# Mutating an antibody Fv against a bacterial NAD-binding domain protein

The target is a bacterial aspartate/homoserine dehydrogenase NAD-binding domain-containing protein.

Target sequence: MTEHNIAIVGLGRVGTVFLQRMLARREEGVNIVRVAQLSKTDGLKMAEEAGLPTGTIDDIVAEGSGVDVIFDLTGSPDVRQQLREKLAAAGNRHTVIAPESIARLMWTLMETGEDLPEVHAAGGY

Starting Fv, numbered sequentially along each chain: VH: QVQLVESGGGVVKPGGSLRVSCVVSGFTFSKRWMHWVRQAPGKGLEWVSSIDNKGKFTNYAESVKGRFTISRDNAKNSLYLQMNSLRAEDTAVYYCARRYRRSSPSFAFDPWGQGTLVTVSS VL: QAVVTQPPSVSGAPGQRVIISCTGSGSNILEGNPVHWYQQLPGTAPKLLIYGNNKRPSGVPDRFSGSKSGTSASLAITGLQAEDEADYYCQSVDLILRAVFGGGTKLTVL

This is the structural model for those sequences.
């Protein structure tokens, strides 16, 4: 089973539901390394009650290559730019920033229940 | 053949403590979410607690939070529920249940154990 | 606080169709989360009957079906049989993955 280490930035309505779905997939290899949210939201309360690591985008960047994917669900071009700059400044060439459009595509595929090829099983593409 | 076998139920006085256990076989326990669900005599089902496959995420019903602790020992294929500060309303049959993986990313429960009775009585 | 409500009882004659409803309130419990159904025969542990609103585990006959719309879900049983006499529970999860059961519905086969 391939492990997927993710971080989530933004726990508004979209981010909170996305966090819930990812948390439910822990036995499928999804690990939530850290979440970042500035204001108090239901999602931040959820993360804190669940004992998930919380913090800032700097804390996420500090995890280094221990994070495979950062989901930026803030809708903020400023946050997106800060993430790009901070990863570049850290010399991190591993971590990918996934925009909300990727999270929404994943959501659509997850809610249909159709199996998708695993990353290594996609040998034809 | 998948089996979930609860044990450790009994009679305890209010304010007392009890630990119930669930021993599993027939699947890779260390890869699965596990749950406790209880049923008071003549009443409906009430979810109590959940724990992820690694024991790093736990969740509790508000009615038991702070009094009950879910844990697991993956080497022993065992799930536990430590119940402290017991009250009369905690009297119930306690079932362990496995998350039905095909219900992901939601939680349905399949299979369930036979249950163990906990009676809180003065 | 999320609440899921079921009628306390329903009844039907053998061969008939019955519907058991499940309605959520508070925290949008059913609006964004799938509903699952369980059958509990007298003196036994519950058994998963429907998951993901409308999917059947292996071994569950197709006369059992589920549906969901908005904050309401239904379990339909067609071709009612005497052995269907049981308690039926709907269940979902809230935003922080706490499971929430309905109060249960007793089905009587007349």
């Amino acid at each position: 089973m391939t492990e997927h280490n993710i971080a989530i930035v933004g726990l508004g309505r979209v981010g909170t539901v996305f966090l819930q779905r990812m948390l439910a997939r822990r036995e499928e290899g999804v690990n939530i390394v850290r979440v970042a949210q500035l204001s108090k939201t239901d999602g931040l309360k959820m993360a804190e009650e669940a004992g998930l690591p919380t913090g800032t985008i700097d804390d996420i960047v500090a995890e280094g290559s221990g994070v495979d994917v950062i989901f930026d669900l803030t809708g903020s071009p400023d946050v997106r730019q800060q993430l790009r700059e901070k990863l570049a400044a850290a010399g991190n060439r591993h971590t990918v920033i996934a925009p909300e459009s990727i999270a929404r595509l994943m959501w659509t595929l997850m809610e249909t229940g159709e199996d998708l090829p695993e990353v290594h099983a996609a040998g034809g593409y | 053949q998948v089996q979930l076998v609860e044990s450790g139920g009994g009679v305890v006085k209010p304010g007392g403590s009890l630990r119930v256990s669930c021993v599993v076989s027939g699947f890779t326990f260390s890869k699965r979410w596990m749950h406790w669900v209880r049923q008071a005599p003549g009443k409906g089902l009430e979810w109590v607690s959940s724990i992820d496959n690694k024991g790093k995420f736990t969740n509790y019903a508000e009615s038991v939070k702070g009094r009950f602790t879910i844990s697991r020992d993956n080497a022993k294929n065992s799930l536990y529920l430590q119940m402290n500060s017991l009250r009369a309303e905690d009297t119930a049959v306690y079932y362990c249940a496995r998350r039905y993986r095909r219900s992901s990313p939601s939680f349905a429960f399949d299979p369930w154990g036979q249950g163990t009775l906990v009676t809180v009585s003065s | 606080q999320a609440v899921v409500t079921q009628p306390p009882s329903v009844s039907g004659a053998p061969g008939q169709r019955v519907i058991i409803s499940c309605t959520g309130s508070g925290s949008n419990i059913l609006e964004g989360n799938p509903v699952h159904w369980y059958q509990q025969l007298p003196g036994t542990a519950p058994k998963l009957l429907i998951y993901g609103n409308n999917k059947r585990p292996s071994g569950v006959p197709d006369r059992f079906s589920g549906s969901k719309s908005g904050t309401s879900a239904s379990l339909a049983i067609t071709g009612l049989q005497a052995e269907d006499e049981a308690d039926y529970y709907c269940q979902s999860v809230d935003l922080i993955l706490r499971a929430v059961f309905g109060g249960g519905t007793k089905l009587t086969v007349l």

However plausible they seem, the structures and binding effects here are computed predictions, not measurements.

## 1. Light-chain G32→I

Q: What is the expected effect of light-chain G32→I on binding?

A: It is expected to enhance binding, and the variant becomes the running best. In CDR-L1, the glycine backbone hydrogen-bonds to target R21. Isoleucine keeps that bond and also rests against target V17. The gain probably comes from covering a hydrophobic spot on the helix that glycine cannot reach.

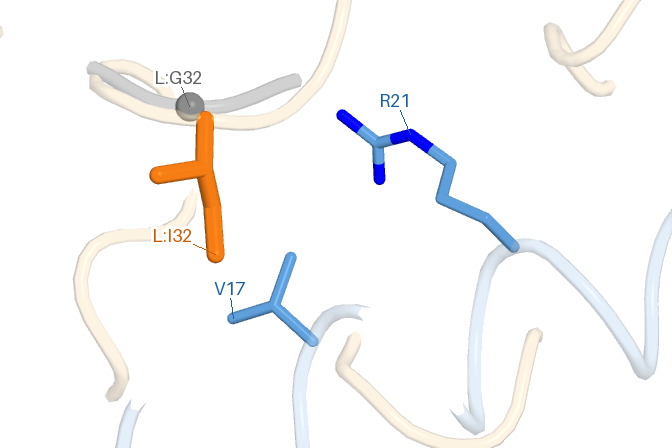
Light-chain G32→I beside target V17 and R21, with the old residue gray, the new orange and the target's residues blue. In every panel, a dashed line is a polar contact in that particular model; the text follows the consensus of the predictions, so the two can differ.

## 2. Light-chain L97→N

Q: Would the light-chain L97→N variant bind better or worse than the running best?

A: Worse, by prediction, so leucine stays. This CDR-L3 residue lies against target Q20, L23 and A24. Asparagine hydrogen-bonds to Q20 but lets go of the other two, and some packing elsewhere disappears. Polar bonds seem a poor exchange for covering this largely nonpolar patch.

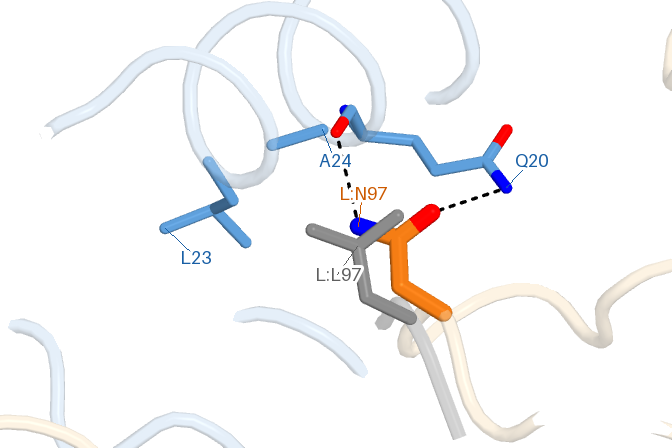
Light-chain L97→N with target Q20, L23 and A24.

## 3. Light-chain D94→W and R98→K

Q: Do light-chain D94→W and R98→K together compromise binding?

A: Yes, predicted binding suffers greatly, and neither is kept. In CDR-L3, the D94 backbone hydrogen-bonds to target Q20, while R98 forms a salt bridge with target E49. The variant cannot be placed reliably on the target, so its contacts are unknown. A bulky tryptophan might distort the loop, but either mutation could be responsible.

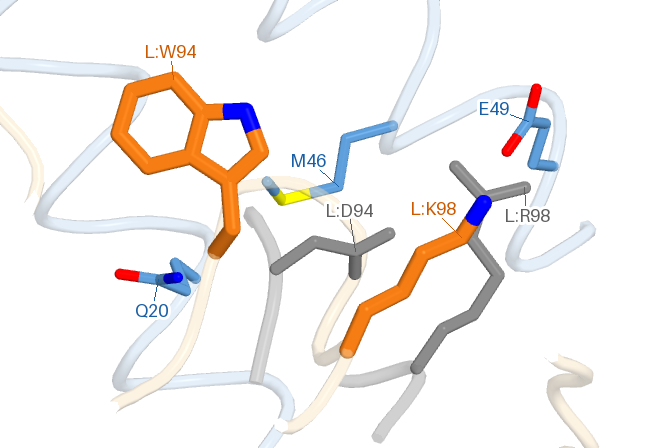
Light-chain D94→W and R98→K with target Q20, M46 and E49.

## 4. Heavy-chain D52→G and light-chain N33→S

Q: With heavy-chain D52→G and light-chain N33→S, would the binder hold the target more firmly?

A: Yes, the modelled hold is firmer, and both are carried forward. In CDR-H2, glycine gives up the aspartate's packing and salt bridge with target R26 and only grazes target E27. In CDR-L1, serine keeps a hydrogen bond to target Q20 but drops the one to R21.

The binder also shifts. Heavy-chain W33 and N53 now hydrogen-bond to the target backbone at R26 and E27 respectively, while W33 moves its packing from target E27 to E28. The smaller residues may permit a better overall fit, though this variant cannot separate their contributions.

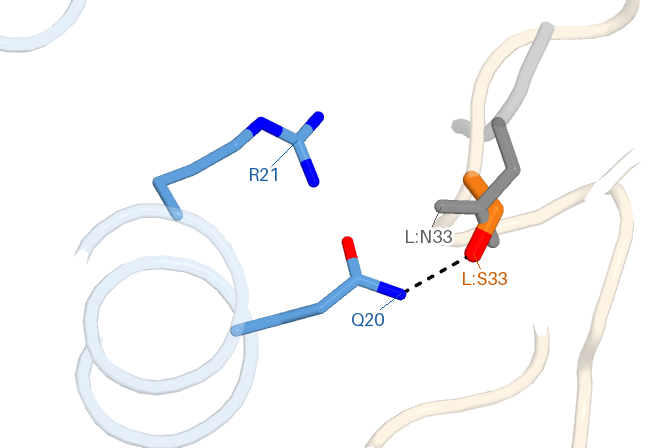
Light-chain N33→S with target Q20 and R21.

## 5. Heavy-chain S104→R and P105→W

Q: In short, what should heavy-chain S104→R and P105→W do to binding?

A: They are expected to strengthen it, and both join the running best. In CDR-H3, proline touches target R21 and M110. Tryptophan extends that footprint to target M22, R25 and T112 and hydrogen-bonds to the M110 backbone. Its broad ring plausibly suits the methionines and the long arginine stems.

Heavy-chain R104, meanwhile, replaces a hydrogen bond to target R25 with a positive charge near that same arginine, and heavy-chain W33 and F107 lose some packing. The contacts point toward tryptophan as the source of the gain, but it is not tested alone.

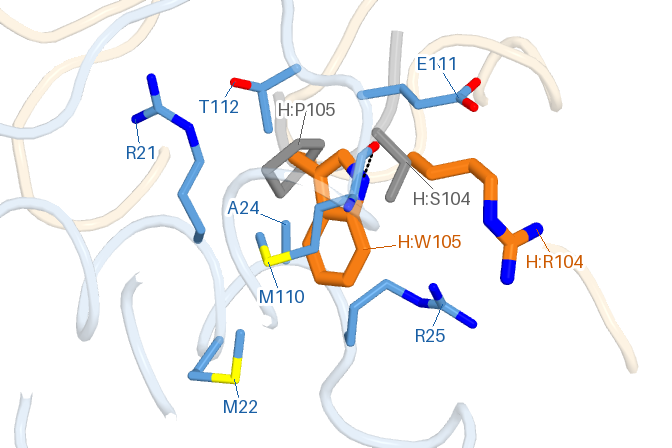
Heavy-chain S104→R and P105→W with target residues including R21, M22, R25, M110 and T112.

## 6. Heavy-chain K31→Y and W105→L

Q: Does a variant with heavy-chain K31→Y and W105→L bind better or worse than the running best?

A: It is predicted to bind worse and is set aside. Position 31 in CDR-H1 hardly reaches target E28 with either side chain. Leucine at 105 meets target R21, R25, M110 and E111, but loses M22, T112 and the hydrogen bond to M110. Its smaller size and lack of a ring NH are the likelier cause, although the tyrosine may contribute.

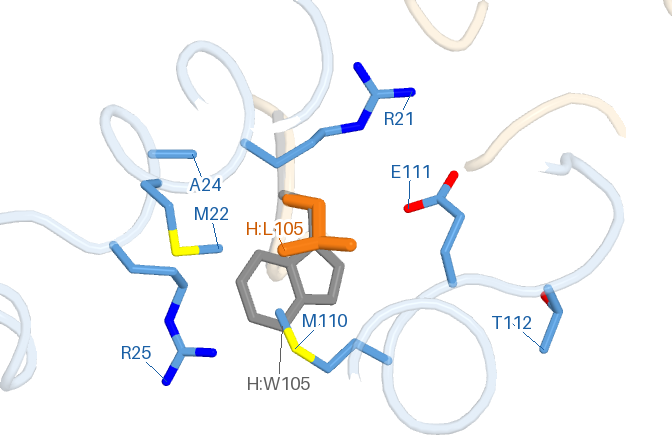
Heavy-chain W105→L with target residues including R21, M22, R25 and M110 to T112.

## 7. Light-chain V93→Y

Q: Does light-chain V93→Y weaken binding relative to the running best?

A: No, computed binding is about the same, and valine stays. Either residue at this CDR-L3 position merely brushes target Q20, so the ring adds little directly. Heavy-chain W33 and F107 regain packing on target E28 and A24 respectively, without evident benefit.

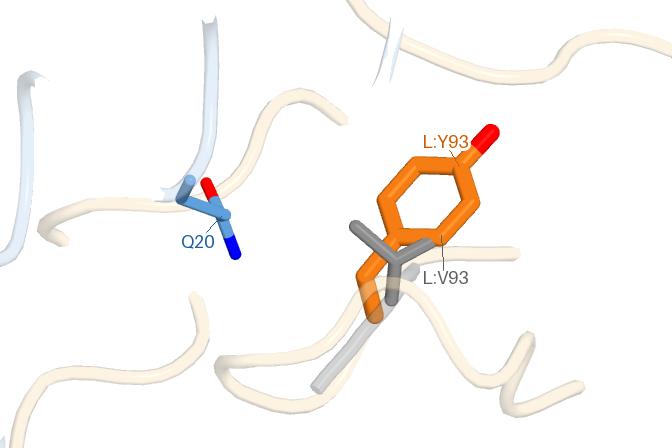
Light-chain V93→Y with target Q20.

## 8. Heavy-chain F107→W

Q: Would heavy-chain F107→W give the binder a firmer grip?

A: No, the predicted grip is weaker, so phenylalanine remains. In the running best, this CDR-H3 residue has no consistent contact with the target. Tryptophan reaches target A24, and other packing appears as well. These added contacts do not explain the decline; perhaps the larger ring fits poorly within the antibody itself.

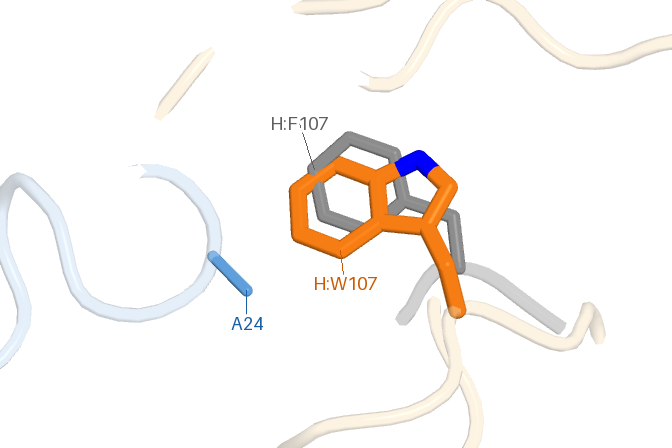
Heavy-chain F107→W with target A24.

## 9. Heavy-chain F57→Y

Q: How is heavy-chain F57→Y expected to affect binding?

A: Essentially no effect is expected, and the running best is unchanged. Both rings lie against target R26 and E27 from CDR-H2, although the tyrosine's backbone no longer hydrogen-bonds to E27. The shared aromatic ring seems to do the work, with no advantage from the hydroxyl.

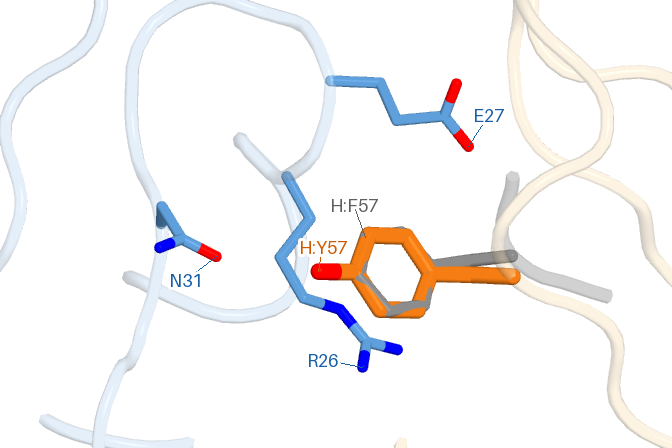
Heavy-chain F57→Y with target R26, E27 and N31.

## 10. Heavy-chain W33→Y and light-chain I96→D

Q: Would binding be better or worse with heavy-chain W33→Y and light-chain I96→D?

A: Far worse, as modelled, and both are dropped. In CDR-H1, tyrosine keeps the tryptophan's hydrogen bond to the target R26 backbone and adds contacts with target A24, E27 and E28. In CDR-L3, however, isoleucine's packing against target M46 and E49 gives way to a negative charge beside E49. Heavy-chain W105 also loses target M22 and R25. Charge repulsion and lost packing are plausible causes, though neither mutation is isolated.

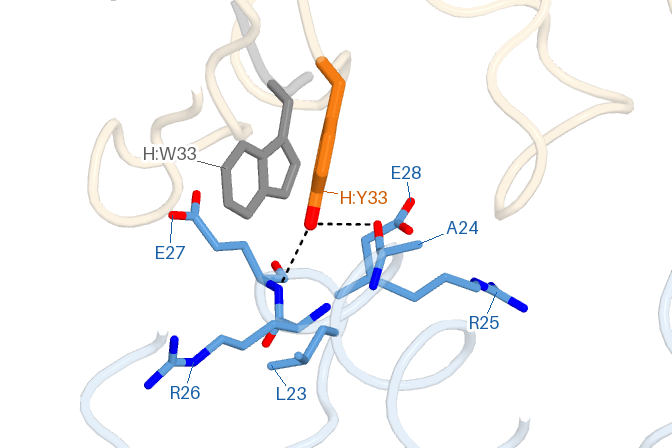
Heavy-chain W33→Y with target L23 through E28.

## 11. Heavy-chain G52→D

Q: Does heavy-chain G52→D, which restores the starting residue, compromise binding?

A: Yes, the predicted loss is large, so glycine is retained. Aspartate recovers its salt bridge with target R26, and other starting contacts return. But heavy-chain W33 and N53 lose their hydrogen bonds to the target backbone, and heavy-chain K54 loses its bond to target E27. This single mutation shows that glycine matters in the running best, probably by allowing an arrangement worth more than the salt bridge.

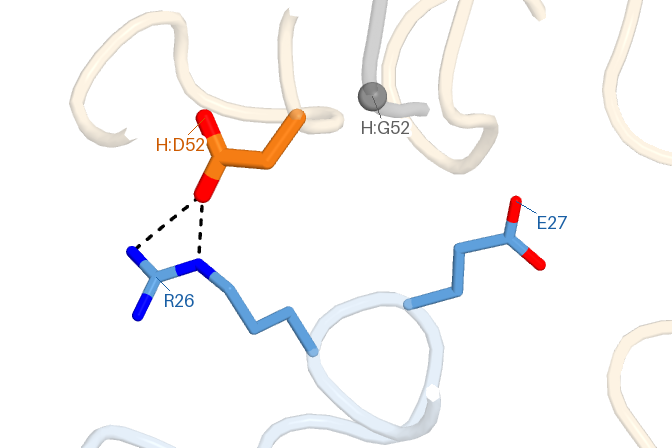
Heavy-chain G52→D with target R26 and E27.

## 12. Heavy-chain K54→W and light-chain L97→Y

Q: Carrying heavy-chain K54→W and light-chain L97→Y, would the binder hold on more tightly?

A: No, it is computed to hold much less tightly, and neither is adopted. In CDR-H2, tryptophan keeps the lysine's backbone hydrogen bond to target E27 and adds packing there. In CDR-L3, tyrosine covers the same residues as leucine and hydrogen-bonds to the target Q20 backbone. Elsewhere, light-chain I32 leaves target V17, and heavy-chain N53 no longer rests on target E27. The added bulk may displace neighbors, but the contacts do not fully explain so large a drop.

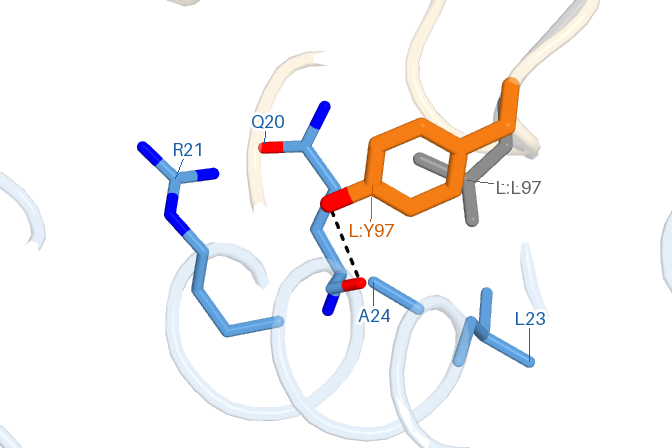
Light-chain L97→Y with target Q20, R21, L23 and A24.

## 13. Heavy-chain G52→N and G55→L

Q: What should we expect from heavy-chain G52→N together with G55→L?

A: Binding is expected to diminish sharply, and both glycines stay. These CDR-H2 residues only skim target E27, yet replacing them leaves no trustworthy model of the complex. Glycine takes little room and permits unusual backbone angles, either of which this loop may need.

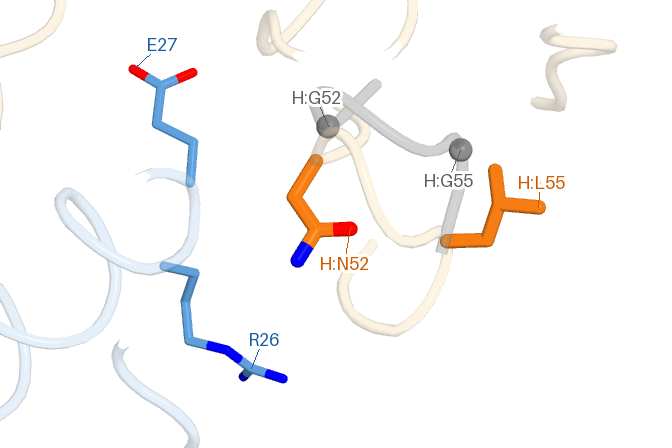
Heavy-chain G52→N and G55→L with target R26 and E27.

## 14. Heavy-chain G52→N

Q: With heavy-chain G52→N alone, is binding better or worse than in the running best?

A: The prediction is far worse, so glycine stays. Again no reliable pose emerges, which shows that this mutation is damaging even without the change at heavy-chain 55. Since neutral asparagine and charged aspartate both fare badly, the problem is more likely space or backbone shape than charge.

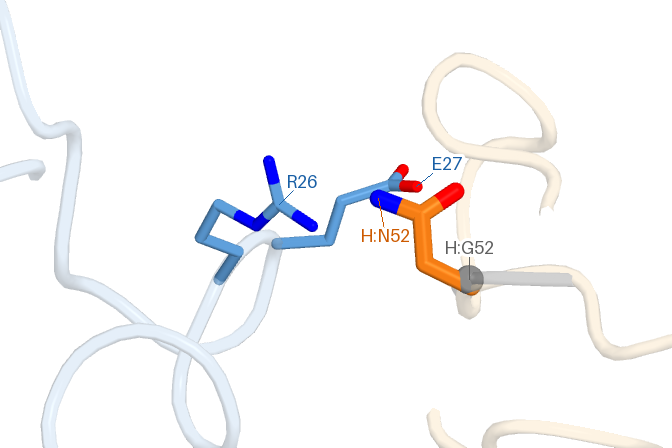
Heavy-chain G52→N, laid onto the earlier design's pose, with target R26 and E27.

## 15. Heavy-chain S106→I and light-chain S33→H

Q: Do heavy-chain S106→I and light-chain S33→H impair binding?

A: Yes, modelled binding falls steeply, and both serines remain. In CDR-H3, serine's faint contact with target A24 gives way to an isoleucine with no lasting target partner. In CDR-L1, histidine preserves the hydrogen bond to target Q20. Farther off, heavy-chain N53 and F57 lose packing against target E27. The larger residues may disturb how the binder sits, but the contacts do not single out either mutation.

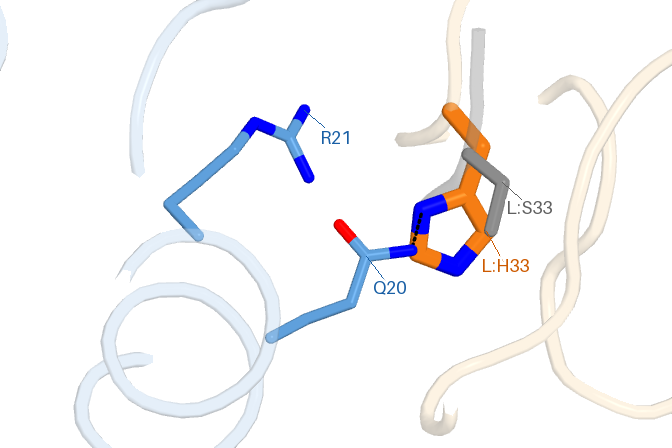
Light-chain S33→H with target Q20 and R21.

## What the target wants from a binder

The overall best design comes from variant 5 and is predicted to bind far better than the start. It carries heavy-chain D52→G, S104→R and P105→W, with light-chain G32→I and N33→S.

Final sequence: VH: QVQLVESGGGVVKPGGSLRVSCVVSGFTFSKRWMHWVRQAPGKGLEWVSSIGNKGKFTNYAESVKGRFTISRDNAKNSLYLQMNSLRAEDTAVYYCARRYRRSRWSFAFDPWGQGTLVTVSS VL: QAVVTQPPSVSGAPGQRVIISCTGSGSNILEISPVHWYQQLPGTAPKLLIYGNNKRPSGVPDRFSGSKSGTSASLAITGLQAEDEADYYCQSVDLILRAVFGGGTKLTVL

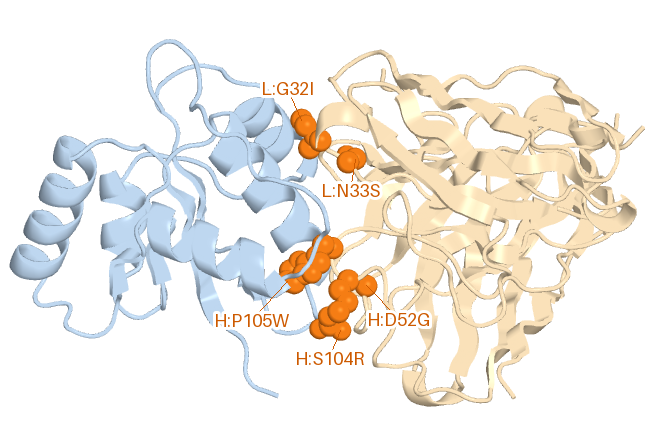
The whole final complex, with the target pale blue, the binder pale orange and the side chains that differ from the start as orange spheres.

Along the target's helices, the predictions favor hydrophobic side chains of fitting size: light-chain I32 on target V17, light-chain L97 on target L23 and A24, and probably light-chain I96 on target M46. They also appear to favor a broad, hydrogen-bonding ring at heavy-chain 105, spanning target R21, M22, R25 and M110.

At the target's R26 to E28 loop, they favor glycine at heavy-chain 52, with heavy-chain W33 and N53 bonding to the target backbone and either phenylalanine or tyrosine at heavy-chain 57. The best model also pairs heavy-chain R99 with target E28, light-chain R98 with target E49, and light-chain K68 with target E114.

The predictions argue against aspartate or asparagine at heavy-chain 52, asparagine at light-chain 97 and tryptophan at heavy-chain 107. Less certainly, because those mutations come in pairs, they discourage a negative charge beside target E49 and extra bulk at light-chain 33, 94 and 97 or heavy-chain 54 and 106. Overall, they favor preserving the fit of the whole interface over simply adding contacts.